# Antibody variants against CHCHD7

The target is human coiled-coil-helix-coiled-coil-helix domain-containing protein 7 (CHCHD7).

Target sequence: MPSVTQRLRDPDINPCLSESDASTRCLDENNYDRERCSTYFLRYKNCRRFWNSIVMQRRKNGVKPFMPTAAERDEILRAVGNMPY

Starting antibody Fv, with the heavy and light chains each numbered sequentially: VH: EVQLVESGAEVKKPGSSVKVSCKASGGTFSSYAISWVRQAPGQGPEWMGMIIPILGKAKYAQKFQGRVTITADDFAGTVYMELSSLRSEDTAMYYCARDDWKVWYYFDVWGKGTTVTVSS VL: QSVLTQPPSVSAAPGQKVTISCSGSSSNIGSNYVNWYQQLPGTAPKLLIYDNNKRPSGIPDRFSGSKSGTSATLGITGLQTGDEANYYCGTTDMSEYAGVVFGGGTKLTVL

Predicted starting complex, target first:
Amino acid sequence: MPSVTQRLRDPDINPCLSESDASTRCLDENNYDRERCSTYFLRYKNCRRFWNSIVMQRRKNGVKPFMPTAAERDEILRAVGNMPY
Amino acid sequence: EVQLVESGAEVKKPGSSVKVSCKASGGTFSSYAISWVRQAPGQGPEWMGMIIPILGKAKYAQKFQGRVTITADDFAGTVYMELSSLRSEDTAMYYCARDDWKVWYYFDVWGKGTTVTVSS
Amino acid sequence: QSVLTQPPSVSAAPGQKVTISCSGSSSNIGSNYVNWYQQLPGTAPKLLIYDNNKRPSGIPDRFSGSKSGTSATLGITGLQTGDEANYYCGTTDMSEYAGVVFGGGTKLTVL
Repeated sequence: MPSVTQRLRDPDINPCLSESDASTRCLDENNYDRERCSTYFLRYKNCRRFWNSIVMQRRKNGVKPFMPTAAERDEILRAVGNMPY
Repeated sequence: EVQLVESGAEVKKPGSSVKVSCKASGGTFSSYAISWVRQAPGQGPEWMGMIIPILGKAKYAQKFQGRVTITADDFAGTVYMELSSLRSEDTAMYYCARDDWKVWYYFDVWGKGTTVTVSS
Repeated sequence: QSVLTQPPSVSAAPGQKVTISCSGSSSNIGSNYVNWYQQLPGTAPKLLIYDNNKRPSGIPDRFSGSKSGTSATLGITGLQTGDEANYYCGTTDMSEYAGVVFGGGTKLTVL
């Protein structure tokens, strides 16, 4: 079984890699002052919340894979119009 | 209501390692950091390090750098702390504690603690 | 020893008032919020005061906190025998690595 670190870097498990990387960069640049990075954390959290809601809906409807592929995620974001996170 | 539960007490020999788990119930770690704090008998708390589980990002107190590893399985809501090269001075109560990402390090929820005893 | 300095003990009669001091430096108390924890015998610490002077839900207003310069103070009025505990201050220290530091604790005895 892949490690938790490997799973968090897999875009088909974590579709929010750029938001995660922005959050990590902010922490490293600001000596772990989490208050200065709250906007980045919020974006990452909202990104995870958004895709988890899509996974829940696909699971309910029997659509596989439950986490949309990269191509499917692009289509979903285009259909939403505005960036949801 | 979030509760933190550490794994059971351990008795270890000097030079070995211990790995303690901390599981959240009734909630998630998504907005929080999880710290490990120990307290030797008759002494104040001592911060060992923390992890931000949703990022998989850990930071360690300088005293423990190189001996402690903190990891998380955000999907299972579990955090682990491994302390290596154990000495008798590592005998203590070990707590996991949660802090809110919005404010400075304050620990609003503590586990009940688990004892690690290091003796030969 | 502890990075933050607290008196080892304080005592007062029921109904009275006590203060507990916490002394640090510009890299910790001087630059960051101070929190206070209560530890009843045989229990885990519990958050009592956060962000210098704020109380979590369920903490009565007879507990108060303040900060001035590199020192912080916990005040307890209307002392009750159930207040007998160890009290710890804690804050972030930014001197080399961001991290949490605690005081050595103050044992409160209610006579």

All structures and binding outcomes here are computed predictions, not laboratory measurements.

1. Does heavy K102A, which removes a CDR-H3 lysine that just brushes target Glu35, improve predicted binding? No, the variant is predicted to bind worse than the starting design, which remains the template for further changes. The model cannot place the variant on the target with confidence, so there are no new contacts to explain the loss.

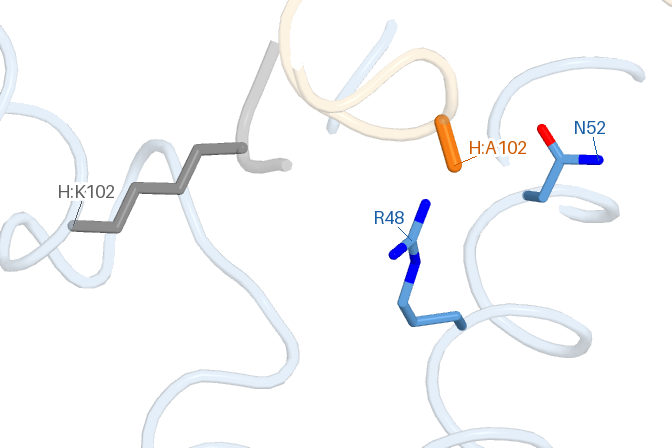
Heavy K102A, with the old binder overlaid on the new pose, the old side chain in gray, the new one in orange, and target Arg48 and Asn52 in blue. Only one of the repeated predictions is pictured each time, with dashes for its possible hydrogen bonds; the description keeps to bonds found in a majority of the models.

2. If heavy K102N puts asparagine in place of that same lysine beside target Glu35, does the modelled antibody hold on any differently? Yes, its predicted hold is weaker. Its placement is again uncertain, but the result suggests that a shorter, neutral, polar side chain is not enough in itself.

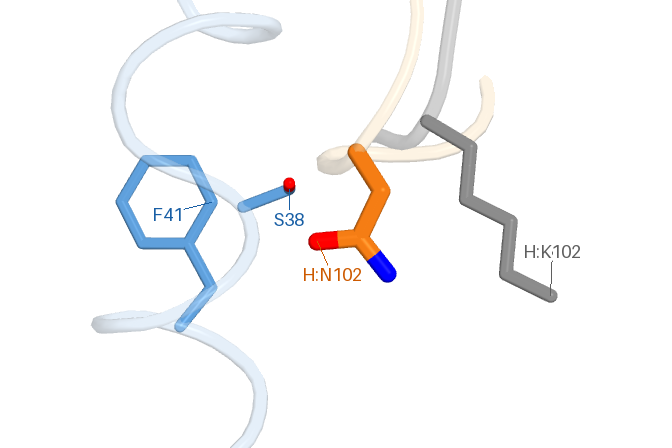
Heavy K102N, shown with target Ser38 and Phe41.

3. Heavy Gly56, in CDR-H2, makes slight contact with target Leu8. Does heavy G56Q make the antibody a less effective binder in the model? Yes, it is predicted to be less effective, and no reliable arrangement of the complex emerges. Glycine takes little room and allows backbone angles that other residues resist, so glutamine may crowd or strain the loop.

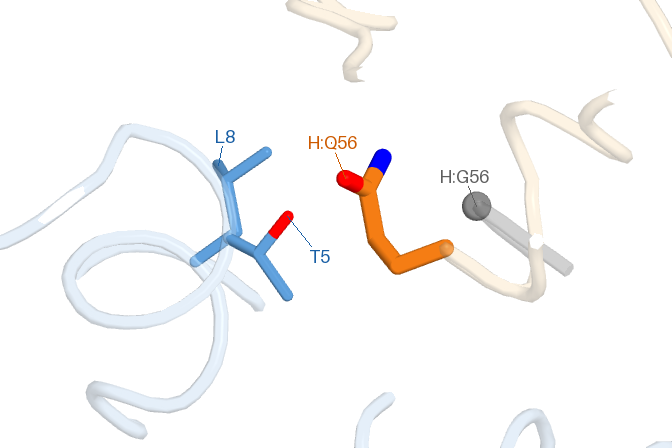
Heavy G56Q, shown with target Thr5 and Leu8.

4. Does heavy K102S, which replaces the lysine grazing target Glu35 with serine, weaken the predicted interaction? No, the modelled interaction tightens, and this variant becomes the template. Heavy Ser102 rests against target Phe41 and hydrogen bonds to target Lys45. Elsewhere, light Met94 gains contact with target Asp33, and heavy Phe75 trades target Leu8 for Met1. Heavy Asp73 leaves target Val4, and heavy Asp74 loses its salt bridge to target Arg48. A small side chain with a hydroxyl probably suits this spot: alanine cannot make the bond, asparagine has a different reach, and lysine shares the charge of target Lys45.

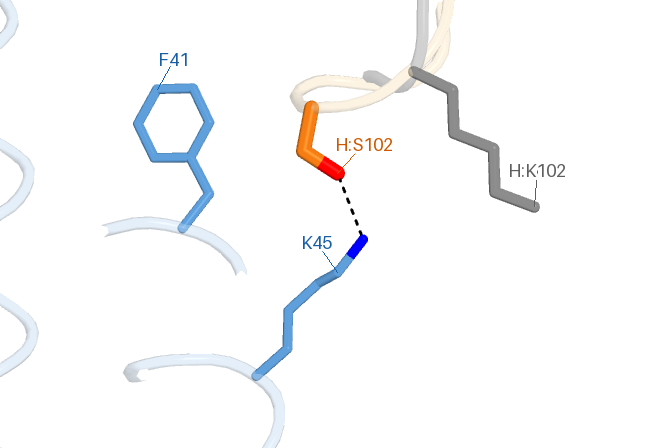
Heavy K102S, with the old binder overlaid on the new pose and target Phe41 and Lys45 drawn.

5. Light Tyr97, in CDR-L3, has no consistent contact with the target. Does light Y97N tighten or loosen the modelled complex? It loosens the predicted complex greatly, leaving the antibody's position uncertain. Target contacts do not explain this, though the aromatic ring may support the binding loops from within the antibody.

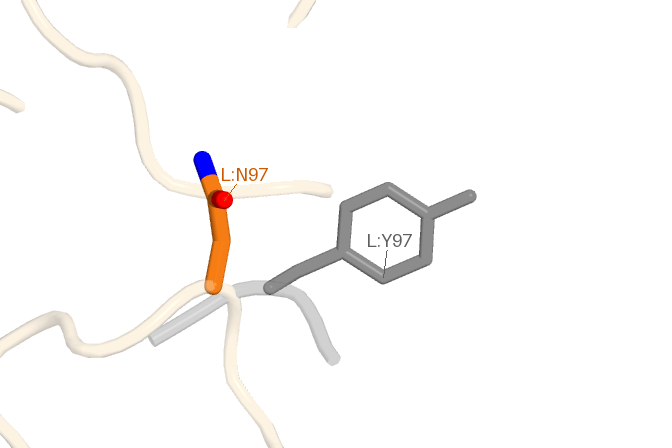
Light Y97N, with the old binder overlaid on the new pose and no target residue near enough to draw.

6. Heavy Val103, in CDR-H3, only skims target Lys45. Does heavy V103Q improve predicted binding? No, computed binding is far worse than the template's. The model settles on no dependable pose, so the cause is unclear.

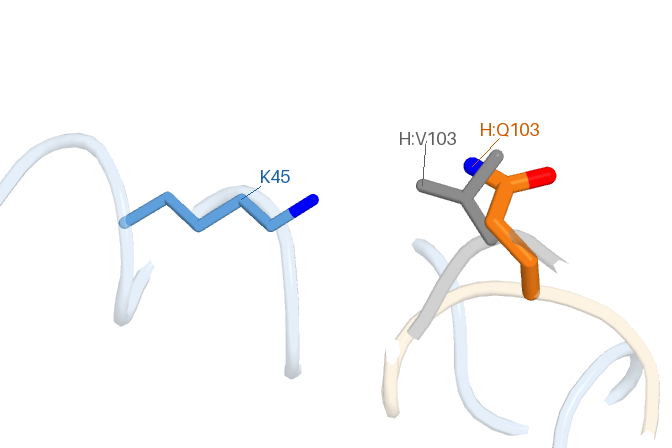
Heavy V103Q, shown with target Lys45.

7. If heavy V103Y swaps that valine near target Lys45 for an aromatic ring, does the predicted hold differ? Yes, the antibody is expected to hold on less well. Once more its placement is too doubtful to read contacts from. Together with the glutamine variant, this suggests that extra size alone does not help here.

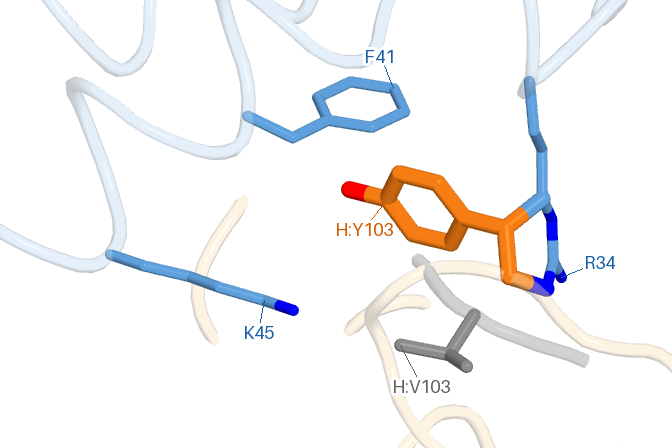
Heavy V103Y, shown with target Arg34, Phe41 and Lys45.

8. Does heavy V103K, which puts lysine where the valine skims target Lys45, make the modelled antibody less effective at binding? No, it is predicted to be far more effective, and it becomes the template, with heavy K102S retained. Heavy Lys103 itself only brushes target Arg34. However, the backbone of heavy Asp100 gains a hydrogen bond to that arginine, and heavy Tyr105 gains one to the backbone of target Tyr32, while heavy Phe75 leaves target Met1. Lysine's own contact does not explain so large a gain. It may settle CDR-H3 into a shape that valine, glutamine and tyrosine do not favor.

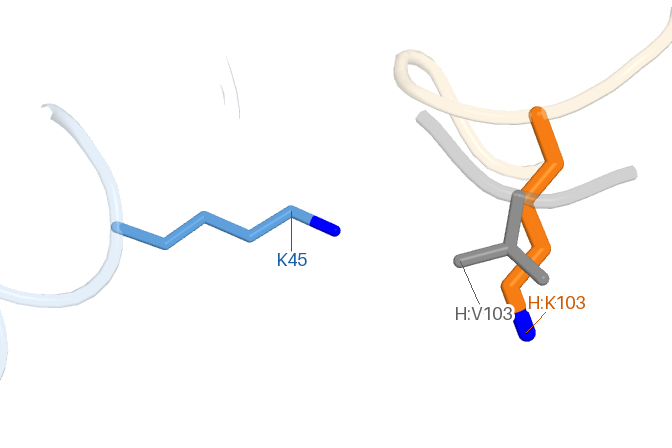
Heavy V103K, shown with target Lys45.

9. Light Thr92, in CDR-L3, makes no lasting contact with the target. Does light T92R weaken the predicted interaction? Yes, the computed interaction is much weaker. Light Arg92 lies against target Tyr32 and hydrogen bonds to the backbones of target Asn31 and Tyr32, and the heavy chain gains contacts with target Tyr32 and Glu35. But heavy Asp100 and Trp101 lose their backbone hydrogen bonds to target Arg34, and the tryptophan also leaves target Tyr44. The new contacts seem to come at the cost of a better CDR-H3 fit.

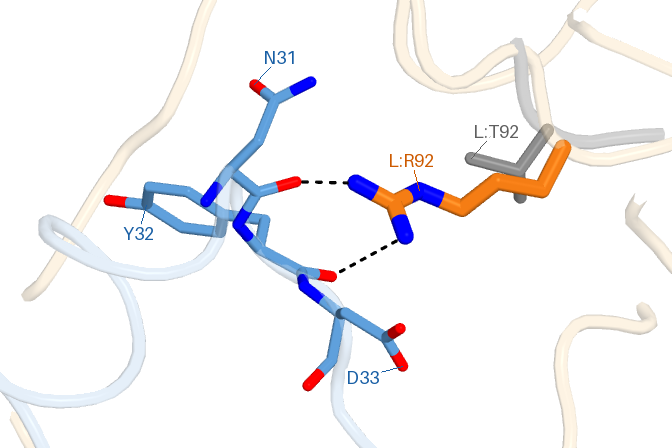
Light T92R, shown with target Asn31, Tyr32 and Asp33.

10. Heavy Trp101, in CDR-H3, lies against target Phe41, Tyr44 and Lys45, and its backbone hydrogen bonds to target Arg34. Does heavy W101N tighten or loosen the modelled complex? It loosens the predicted complex. Heavy Asn101 still meets target Phe41 and bonds to Arg34, but no longer reaches the other two residues. Among other shifts, heavy Ser102 leaves target Phe41, and heavy Asp100 loses its bond to target Arg34. A small amide probably cannot cover this helix face as the broad indole ring does.

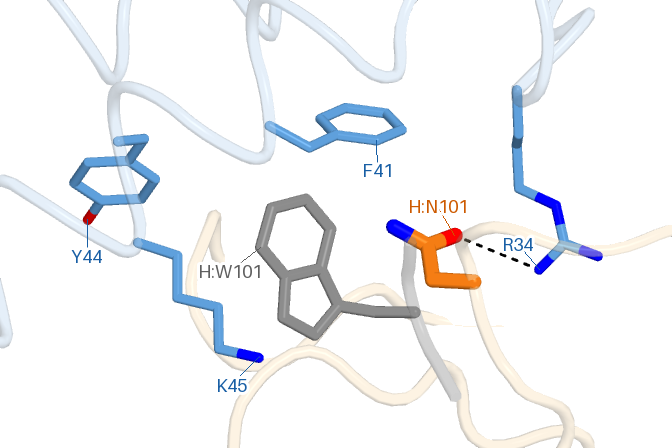
Heavy W101N, shown with target Arg34, Phe41, Tyr44 and Lys45.

11. Does light T92F, which replaces the threonine that has no regular target partner, improve predicted binding? Yes, computed binding goes up, and the change joins heavy K102S and V103K in the template. Light Phe92 sits against target Tyr32, while heavy Lys57 gives up its contact with that residue. Contact between aromatic rings likely suits this target loop. Phenylalanine reaches it as threonine does not and, unlike arginine, leaves the CDR-H3 bonds to target Arg34 intact.

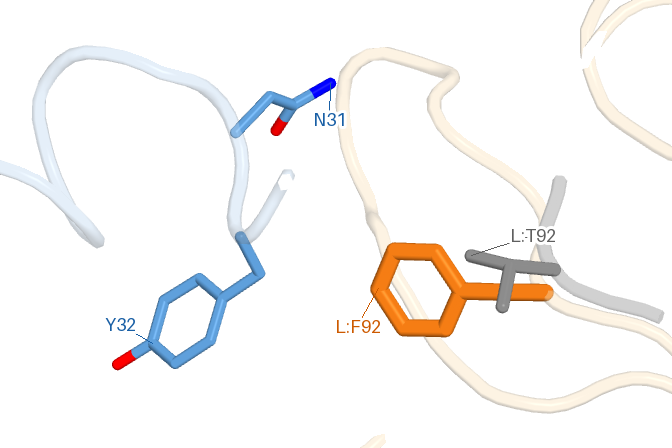
Light T92F, shown with target Asn31 and Tyr32.

12. Heavy Tyr105, in CDR-H3, lies along target Arg34 and hydrogen bonds both to it and to the backbone of target Tyr32. With heavy Y105D, does the modelled antibody hold on any differently? Not really: the predicted hold is about the same, and the template keeps tyrosine. Heavy Asp105 only grazes target Arg34. Backbone hydrogen bonds from heavy Trp101 to target Arg34 and from light Ser95 to target Asn31 disappear. Heavy Lys103 nears the like charge of target Lys45, and heavy Asp73 regains target Val4. These contacts do not explain why the change costs so little.

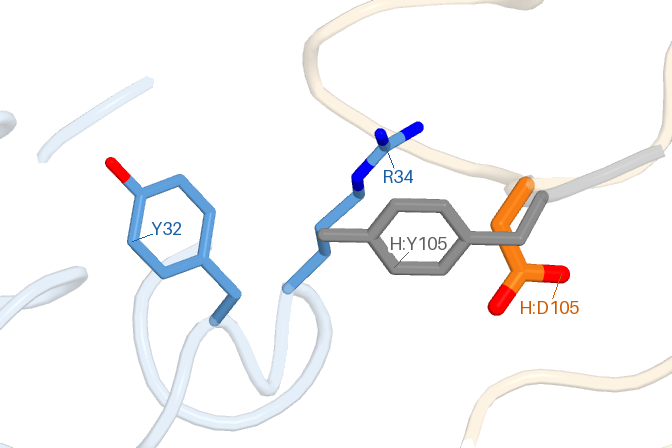
Heavy Y105D, shown with target Tyr32 and Arg34.

13. Heavy Ile54, in CDR-H2, nestles against target Tyr44 and Arg48, with a backbone hydrogen bond to the tyrosine. Does heavy I54R make the modelled antibody less effective at binding? Yes, it is predicted to be less effective. Heavy Arg54 still contacts target Tyr44, but loses the hydrogen bond and brings a positive charge close to target Arg48. Heavy Trp101 also leaves target Lys45. Repulsion and these losses probably outweigh the gains elsewhere, which include a salt bridge between heavy Asp100 and target Lys45.

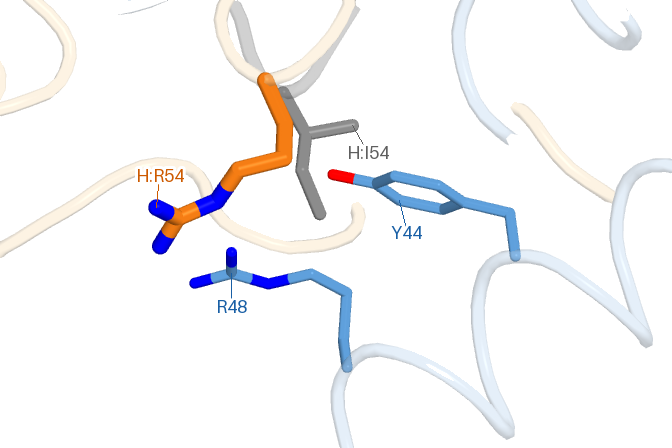
Heavy I54R, shown with target Tyr44 and Arg48.

14. Heavy Asp99, in CDR-H3, forms a salt bridge with target Arg34. Does heavy D99E weaken the predicted interaction? No, the modelled interaction is essentially unaffected, and the template keeps aspartate. Heavy Glu99 preserves the salt bridge, heavy Tyr105 shifts its bond with target Arg34 to that residue's backbone, and heavy Lys57 regains target Tyr32. With the negative charge kept, the site appears to tolerate the extra length.

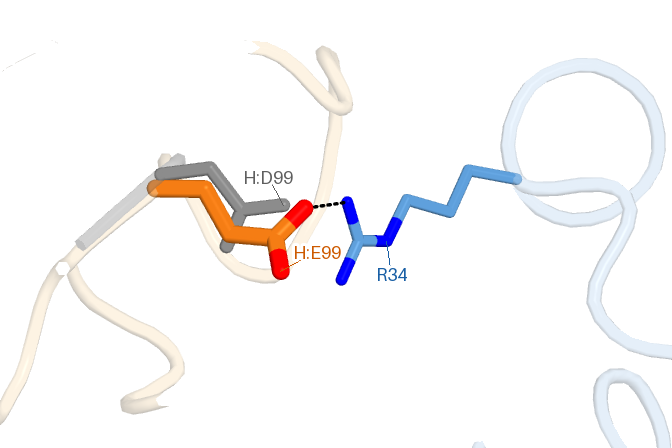
Heavy D99E, shown with target Arg34.

The best design in the series is variant 11, which carries heavy K102S, heavy V103K and light T92F. It is predicted to bind far better than the starting design, and its interface is modelled with confidence.

Its sequence: VH: EVQLVESGAEVKKPGSSVKVSCKASGGTFSSYAISWVRQAPGQGPEWMGMIIPILGKAKYAQKFQGRVTITADDFAGTVYMELSSLRSEDTAMYYCARDDWSKWYYFDVWGKGTTVTVSS VL: QSVLTQPPSVSAAPGQKVTISCSGSSSNIGSNYVNWYQQLPGTAPKLLIYDNNKRPSGIPDRFSGSKSGTSATLGITGLQTGDEANYYCGTFDMSEYAGVVFGGGTKLTVL

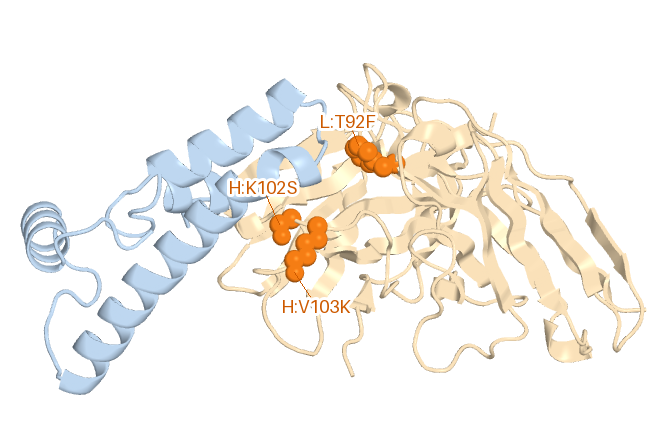
The whole final complex, with the target in pale blue, the antibody in pale orange, and the side chains that differ from the start as orange spheres.

Against CHCHD7, the predictions favor an antibody that surrounds the target stretch from Asn31 to Arg34. Target Arg34 pairs with an acidic side chain of either length at heavy 99 and takes backbone hydrogen bonds from heavy Asp100, Trp101 and Trp104. Lysine is the best residue tried at heavy 103, perhaps because it supports this arrangement, while heavy 105 accepts tyrosine or aspartate. Target Tyr32 favors an aromatic partner at light 92, alongside heavy Met50 and Lys59.

Along the helix bearing target Phe41, Tyr44, Lys45 and Arg48, the predictions favor a broad aromatic ring at heavy 101, a small hydroxyl-bearing residue at heavy 102 and a hydrophobic side chain at heavy 54. Heavy Leu55 adds contact with target Ser20 and Tyr44, and heavy Lys57 forms a salt bridge with target Asp28, though no variant tests either position.

The predictions argue against arginine at heavy 54 or light 92, and for keeping heavy Gly56 and light Tyr97, even though these two make little or no contact with the target.